# Fitting a nanobody to a LysR family regulator

How do you hold on to a protein surface that mixes charges of both signs with nonpolar patches? A binder has to cover the nonpolar parts while giving partners to the polar groups it takes away from water. That is our problem at this largely helical site on a LysR family transcriptional regulator from Pseudomonadota.

Here is the target: MDRFLSIEAFVRVAETRSFAEAARQLGVTNSVVTHRVQQLERFIEAPLFHRSTRHVRLSEVGETYYKQCAEAVCMLTDLTAPMRG

And here is our starting nanobody: QVQLQESGGGLVQAGGSLRLSCAASGRTSDIVATGWFRQAPGKEREFVAAIMWATGGPKYVDSVKGRFTISRDNSKNTVYLEMNSLKPEDTAVYYCGALLDVQRPPDDPRYYDYWGQGTQVTVSS

Here is the predicted structure of the unmutated complex.
Amino acid sequence: MDRFLSIEAFVRVAETRSFAEAARQLGVTNSVVTHRVQQLERFIEAPLFHRSTRHVRLSEVGETYYKQCAEAVCMLTDLTAPMRG
Amino acid sequence: QVQLQESGGGLVQAGGSLRLSCAASGRTSDIVATGWFRQAPGKEREFVAAIMWATGGPKYVDSVKGRFTISRDNSKNTVYLEMNSLKPEDTAVYYCGALLDVQRPPDDPRYYDYWGQGTQVTVSS
């Protein structure tokens, strides 16, 4: 499992509230996004979303994990910023 | 306990450009997204653009796509709206807002907890 790709997929699904929109933004298929989120859920041994027929919602664990994952994504964004520090 | 301050508004001729800034202070670690909204006289506040702080993911209303660019700097406390090819219909007071709940859509002003005072943008023909 590429941990960063799975975290990135999770953060995008959380932000868009849609697996389809996350897939579009990441340039991958819906099944790839689903698989990456499932791999992350398997790794942490907890569900990250409560999916219904109407809404994608973060679980209680998902809400907590989003804050940690968002910090990690921000840090990587800063590391890729050109020569600014 | 988030404070927001817009700047960069002014008078510009059609086809011109302006850059708006939204500086956040206070408890900024809780901010998930910054949104720009605008309100013309007699109209309701409408969505213009938003940026997610974690990913830099932007969202735009269709009428500004290709003309406006939202971004944030490395400090993560200031968000910019670069407005190019301005039209008279872009004339409005522009407000920035802070969204604190990732589960709420960033294009709905009802879910924003904090707002700046607004900056006037006037586009003359």

All the structures and outcomes we will discuss are computed, and none is measured. Numbering runs sequentially along each chain, without an antibody scheme.

At the start, the binder's CDR2 loop rests Met52 on the target's Glu15, Ala54 on Ala70, and Thr55 on Arg12 and Glu15. From CDR3, Val102 lies against the target's Glu15 and Tyr66, while Gln103 reaches Leu58 and Glu63. We compare each mutant with the best design so far, which we call the reference.

## Q103D

We change the binder by Q103D, and what follows is a predicted impairment of binding. Gln103 hydrogen-bonds to the target's Glu63 and to the backbone of Leu58. Aspartate keeps the backbone bond and adds contact with the target's Arg57, but it sets a negative charge beside Glu63. Trading a hydrogen bond for repulsion is the likely cost.

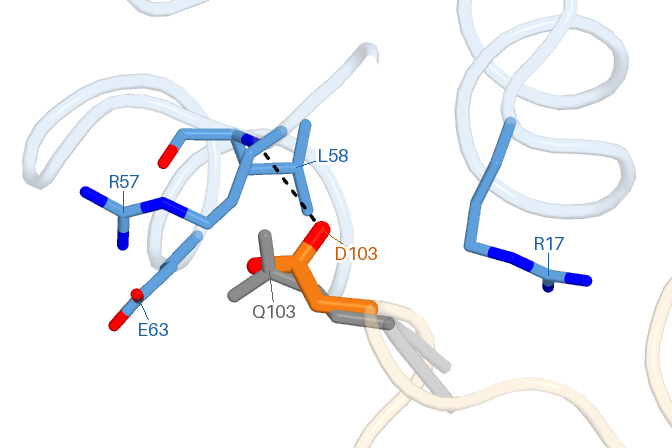
Q103D near the target's Arg57, Leu58 and Glu63, with the old side chain gray, the new one orange and target residues blue. The close-ups each come from a single predicted structure, whose polar contacts are dashed; only those that persist from model to model count as bonds in the text.

## V102E

V102E against the reference: a large predicted advantage to the reference. Valine sits against the target's Glu15 and Tyr66, whereas the mutant has no reliable pose from which to read contacts. Plausibly, a carboxylate is unwelcome in a sheltered spot next to another acid.

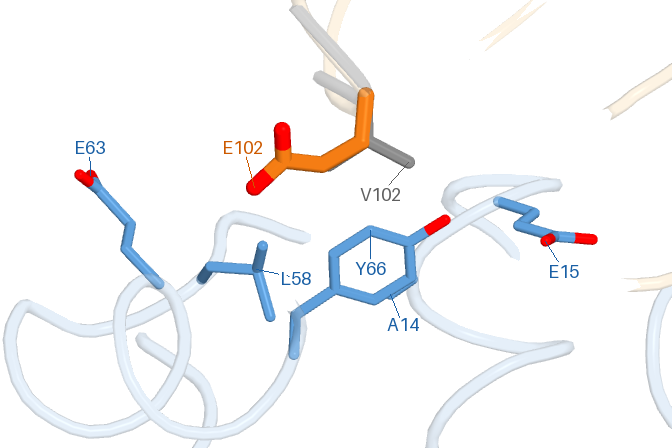
V102E laid onto the earlier design's pose, near the target's Glu15, Glu63 and Tyr66.

## T55D and P105K

We flag T55D with P105K as probably far looser than the reference. Thr55 hydrogen-bonds to the target's Glu15, and Pro105 in CDR3 grazes its Arg17. The mutant cannot be placed with confidence. Each edit could bring like charges together, but we cannot apportion the blame.

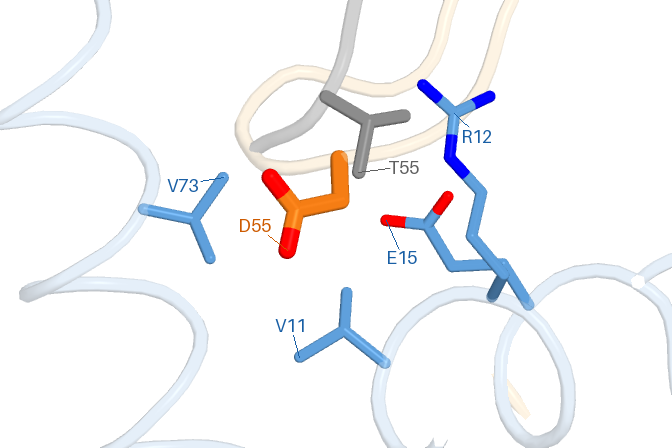
T55D laid onto the earlier design's pose, near the target's Val11, Arg12, Glu15 and Val73.

## I31T

Given I31T, the model expects improved binding. Neither isoleucine nor threonine at this CDR1 position makes lasting contact with the target. Elsewhere, though, the binder's framework Arg72 gains a salt bridge to the target's Asp78. The smaller, more polar residue may let the binder settle differently, although the contacts do not show how. We carry I31T forward.

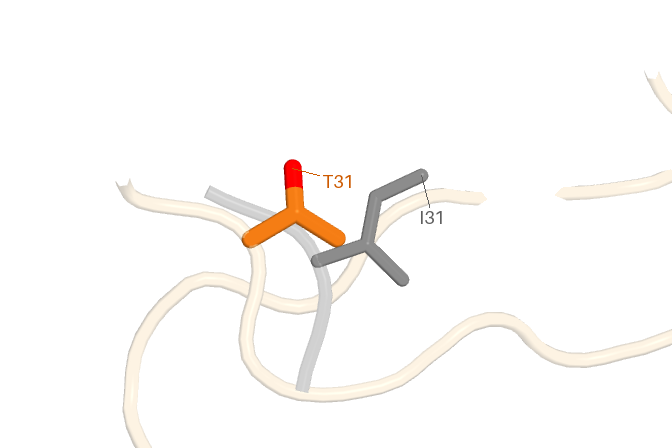
I31T, with no target residue close enough to be drawn.

## M52Y

Now we change the binder by M52Y, and the predicted result is enhanced binding. Methionine simply leans on the target's Glu15. Tyrosine keeps that contact and adds a hydrogen bond to the Glu15 backbone. Its ring offers a packing surface and its hydroxyl a polar partner, which probably explains the gain. M52Y joins the reference.

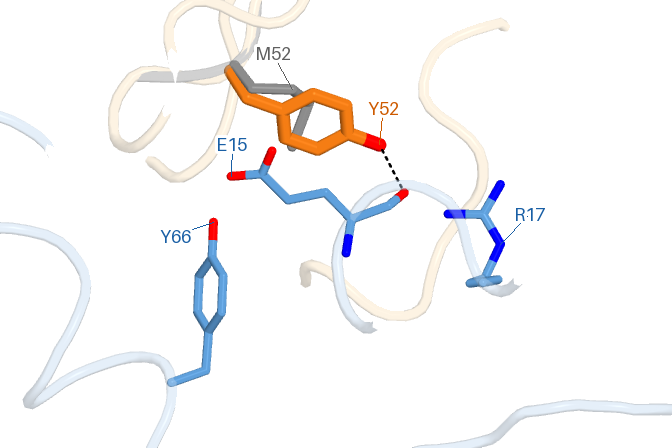
M52Y beside the target's Glu15, Arg17 and Tyr66.

## A54H

A54H versus the reference: the prediction favors the reference by a wide margin. By now the binder's Ala54 both touches the target's Ala70 and makes a backbone-to-backbone hydrogen bond with Cys74. Histidine touches Ala70 and Glu71 but loses that bond.

The binder's Thr55 also leaves the target's Arg12, Arg72 leaves Asp78, and framework Asn74 leaves the target's Cys74. A new salt bridge from the binder's Asp30 to the target's Lys67 does not compensate. The ring seems too bulky for so close an approach.

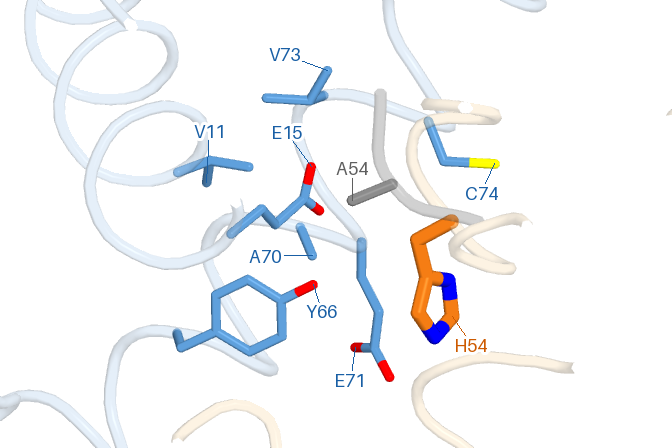
A54H near the target's Ala70, Glu71, Val73 and Cys74.

## Y52T and R104W

Y52T with R104W gets flagged as probably much looser than the reference. The first edit removes the tyrosine that bonds to the target's Glu15 backbone. The second puts a large ring in CDR3, where arginine only brushes the target's Arg17. No dependable pose emerges, and either edit, or both, could be responsible.

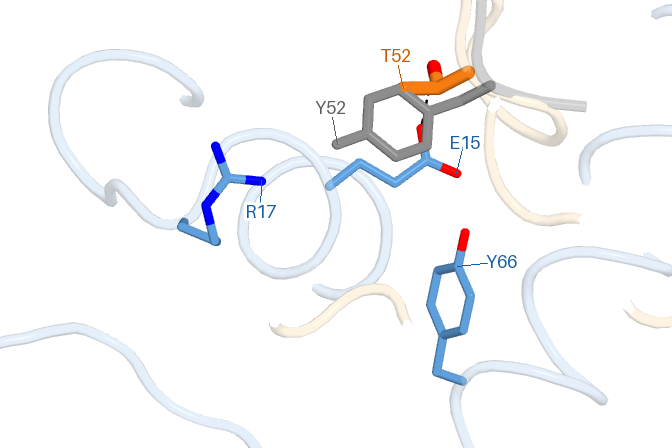
Y52T near the target's Glu15, Arg17 and Tyr66.

## A54L

Given A54L, we expect diminished binding from the model. Leucine reaches more of the target than alanine does, touching Val11, Tyr66, Cys69, Ala70 and Val73. Yet the backbone bond to the target's Cys74 disappears, as do the binder's contacts from Thr55 to Arg12, Arg72 to Asp78 and Asn74 to Cys74. Added nonpolar contact apparently cannot pay for unseating the neighbors.

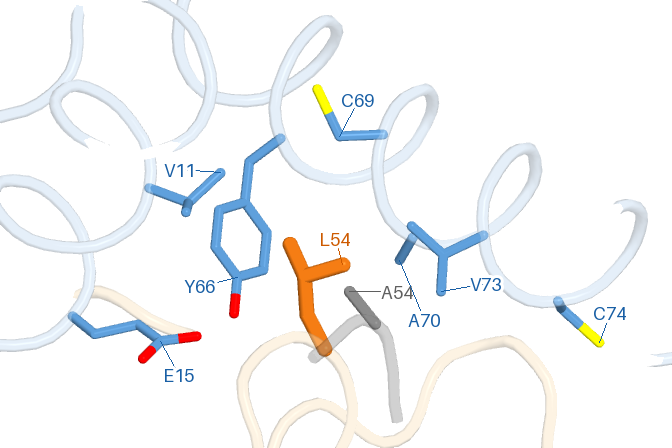
A54L among the target's Val11, Tyr66, Cys69, Ala70 and Val73.

## P105Q

We change the binder by P105Q, with no net effect on predicted binding. Glutamine settles against the target's Arg17, which proline only skims, and the binder's Val102 backbone gains a hydrogen bond to that arginine. The contacts do not explain why this brings no benefit, and we keep proline.

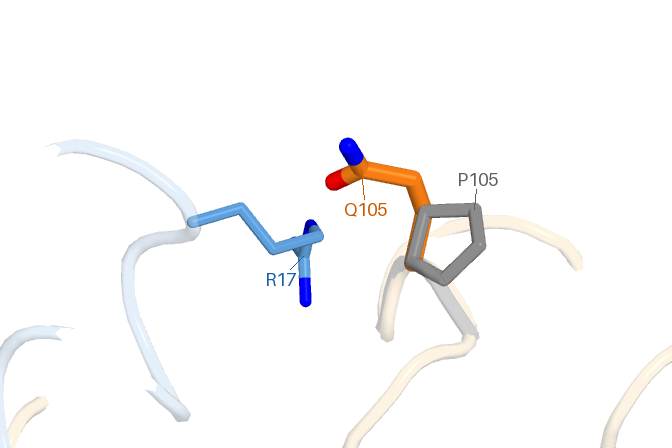
P105Q next to the target's Arg17.

## Q103W

Q103W against the reference: predicted advantage to the reference. Glutamine's hydrogen bonds to the target's Leu58 backbone and Glu63 both vanish, and tryptophan makes only glancing contact with Arg17, Leu58 and Glu63. The big ring seems unable to put a polar group where the amide sits.

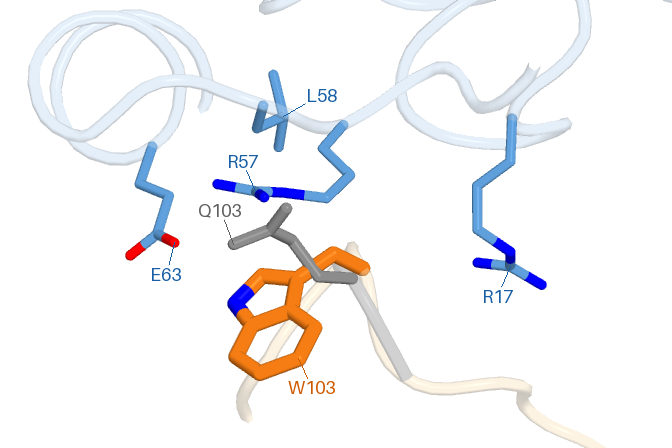
Q103W near the target's Arg17, Arg57, Leu58 and Glu63.

## L100E and Q103N

We flag L100E with Q103N as probably tighter than the reference. In CDR3, Leu100 has no persistent target contact, whereas Glu100 bonds through its own backbone to the target's Lys67. Asn103 preserves glutamine's hydrogen bonds to the target's Glu63 and Leu58 backbone, and also lies against Arg57.

Other contacts shift too. The binder's Ser29 and Asp30 engage the target's Lys67, Asp30 by a salt bridge, while Ala54 reaches Val73 and Val102 leaves Glu15. We cannot credit either edit alone, and both go forward.

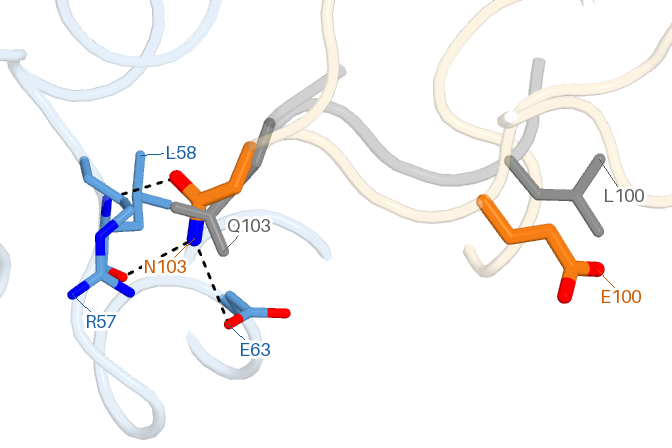
Q103N and L100E, with the target's Arg57, Leu58 and Glu63.

## P106D

Given P106D, the model expects weaker binding. This CDR3 proline lightly touches the target's Arg17, but aspartate forms no stable contact, despite its complementary charge. The binder's Arg104 backbone gains a bond to Arg17, while Ser29 slips off the target's Lys67. Perhaps proline's rigidity helps shape the loop.

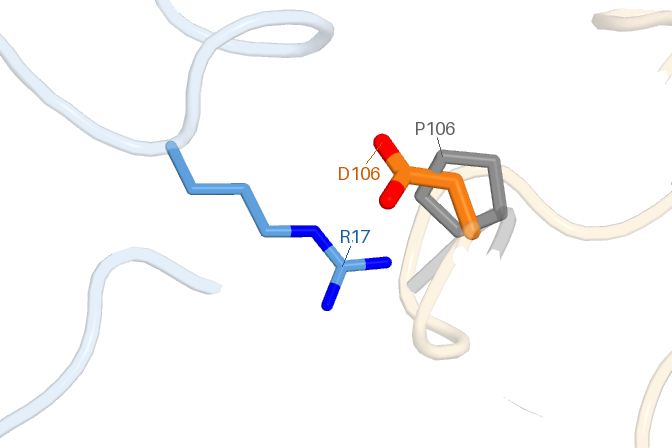
P106D near the target's Arg17.

## D101E

We change the binder by D101E, and predicted binding stays about level. Asp101 in CDR3 sits close to the target's Glu63, a like charge. Glutamate avoids that encounter, but the binder's Asn103 loses its hydrogen bond to Glu63. The relief and the loss may cancel, and aspartate stays.

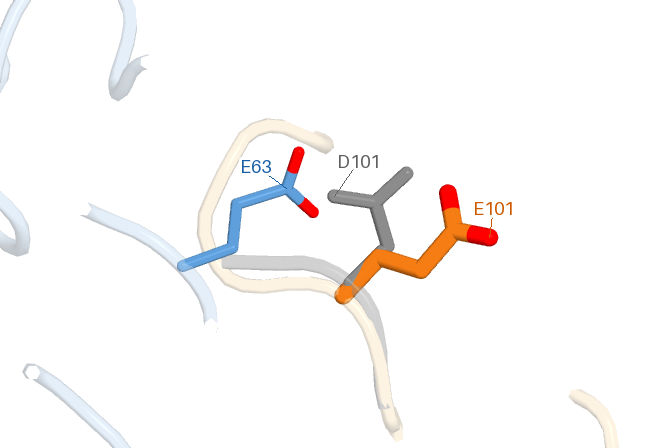
D101E near the target's Glu63.

## V102Y

V102Y versus the reference: a large predicted advantage to the reference. Valine now nestles among the target's Ala14, Leu58 and Tyr66. Tyrosine instead lies against Glu63, Tyr66 and Lys67. The binder's Glu100 loses its bond to the target's Lys67 and Ala54 leaves Val73, although Asn103 gains a backbone bond to Arg17 and Asp101 escapes Glu63. Together with the glutamate result, this suggests a recess suited to something small and nonpolar.

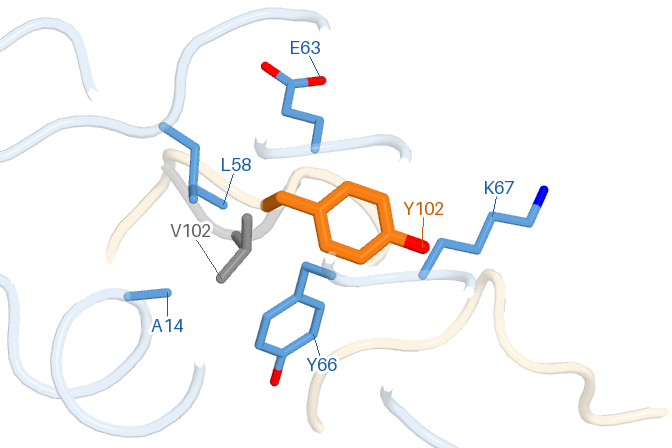
V102Y with the target's Ala14, Leu58, Glu63, Tyr66 and Lys67.

## D30E

We flag D30E as probably indistinguishable from the reference in binding. Either acid at this CDR1 position forms a salt bridge with the target's Lys67, whose flexibility may accommodate both lengths. The binder's Val102 trades the target's Ala14 for Glu63, and Arg104 gains a backbone bond to Arg17. We keep aspartate.

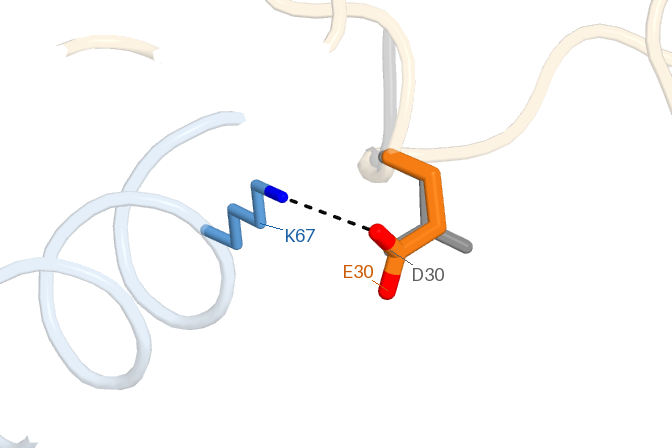
D30E beside the target's Lys67.

## A54M

Given A54M, the model expects diminished binding. Methionine spreads over the same target residues as leucine, and again the backbone bond to Cys74 goes. The binder's Thr55 loses the target's Arg12, Arg72 loses Asp78, and Ser29 shifts from Lys67 to Glu71. Even a flexible side chain seems to take up too much room here.

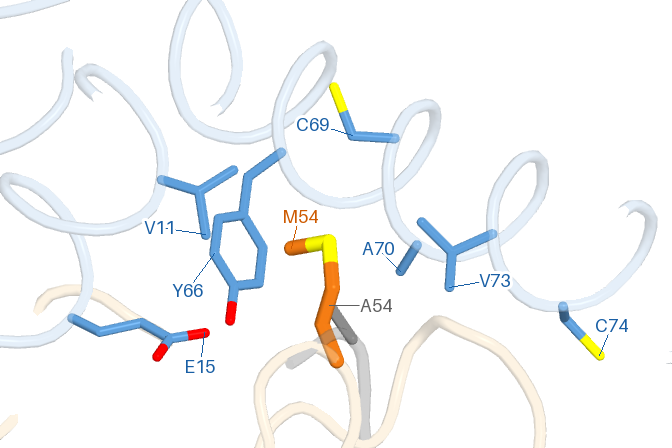
A54M among the target's Val11, Tyr66, Cys69, Ala70 and Val73.

## N103V

We change the binder by N103V, and what follows is a severe predicted impairment. Valine touches the target's Leu58 and Glu63, but its side chain cannot make asparagine's hydrogen bonds. The binder's Ser29, Asp30 and Glu100 all let go of the target's Lys67. New bonds from the backbones of Val103 and Arg104 to the target's Arg17 do not compensate, suggesting that the amide helps position the wider interface.

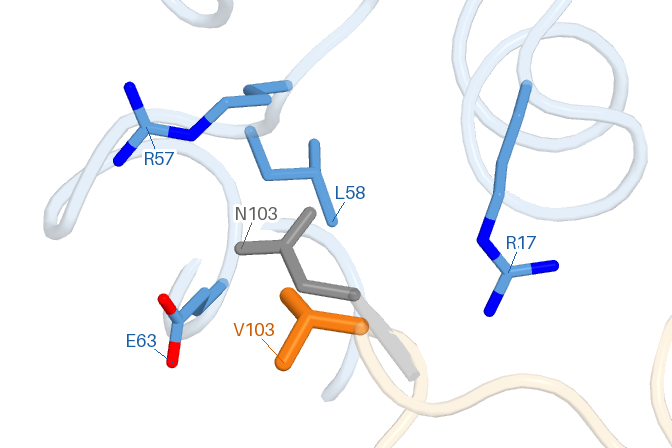
N103V near the target's Arg17, Arg57, Leu58 and Glu63.

## What this target wants

Our best design carries I31T, M52Y, L100E and Q103N. It has a confidently modelled interface and is predicted to bind far better than the start.

Its sequence is: QVQLQESGGGLVQAGGSLRLSCAASGRTSDTVATGWFRQAPGKEREFVAAIYWATGGPKYVDSVKGRFTISRDNSKNTVYLEMNSLKPEDTAVYYCGALEDVNRPPDDPRYYDYWGQGTQVTVSS

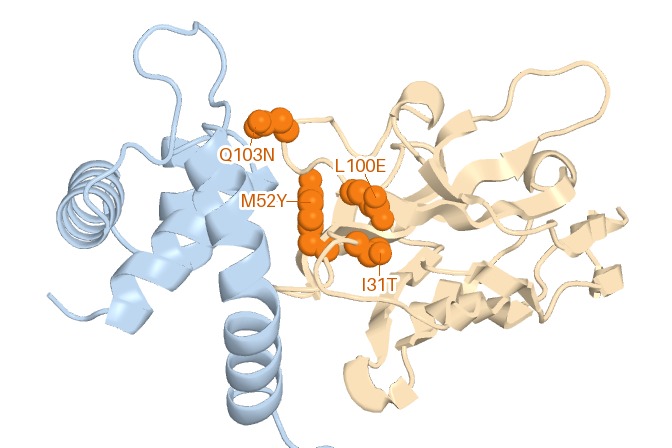
The final complex, with the target pale blue, the binder pale orange and the side chains that differ from the start as orange spheres.

In CDR2, the predictions favor tyrosine at 52, bonded to the target's Glu15 backbone, and alanine at 54, small enough to let the backbone reach the target's Cys74. Thr55 covers the target's Arg12 and Glu15, though it is never edited alone.

In CDR3, they favor compact, nonpolar valine at 102 and a neutral amide at 103, bridging the target's Leu58 backbone and Glu63. Glu100 is favored in company with Asn103, and proline is preferred to aspartate at 106.

Around this core, the favored design pairs an acid of either length at 30 with the target's Lys67, and framework Arg72 with the target's Asp78. Threonine at 31 appears to help indirectly.

The predictions argue against bulk at 54, an acid or a large ring at 102, and an acid or a hydrophobic side chain at 103. Above all, they warn us against gaining contact at one position by displacing the contacts around it.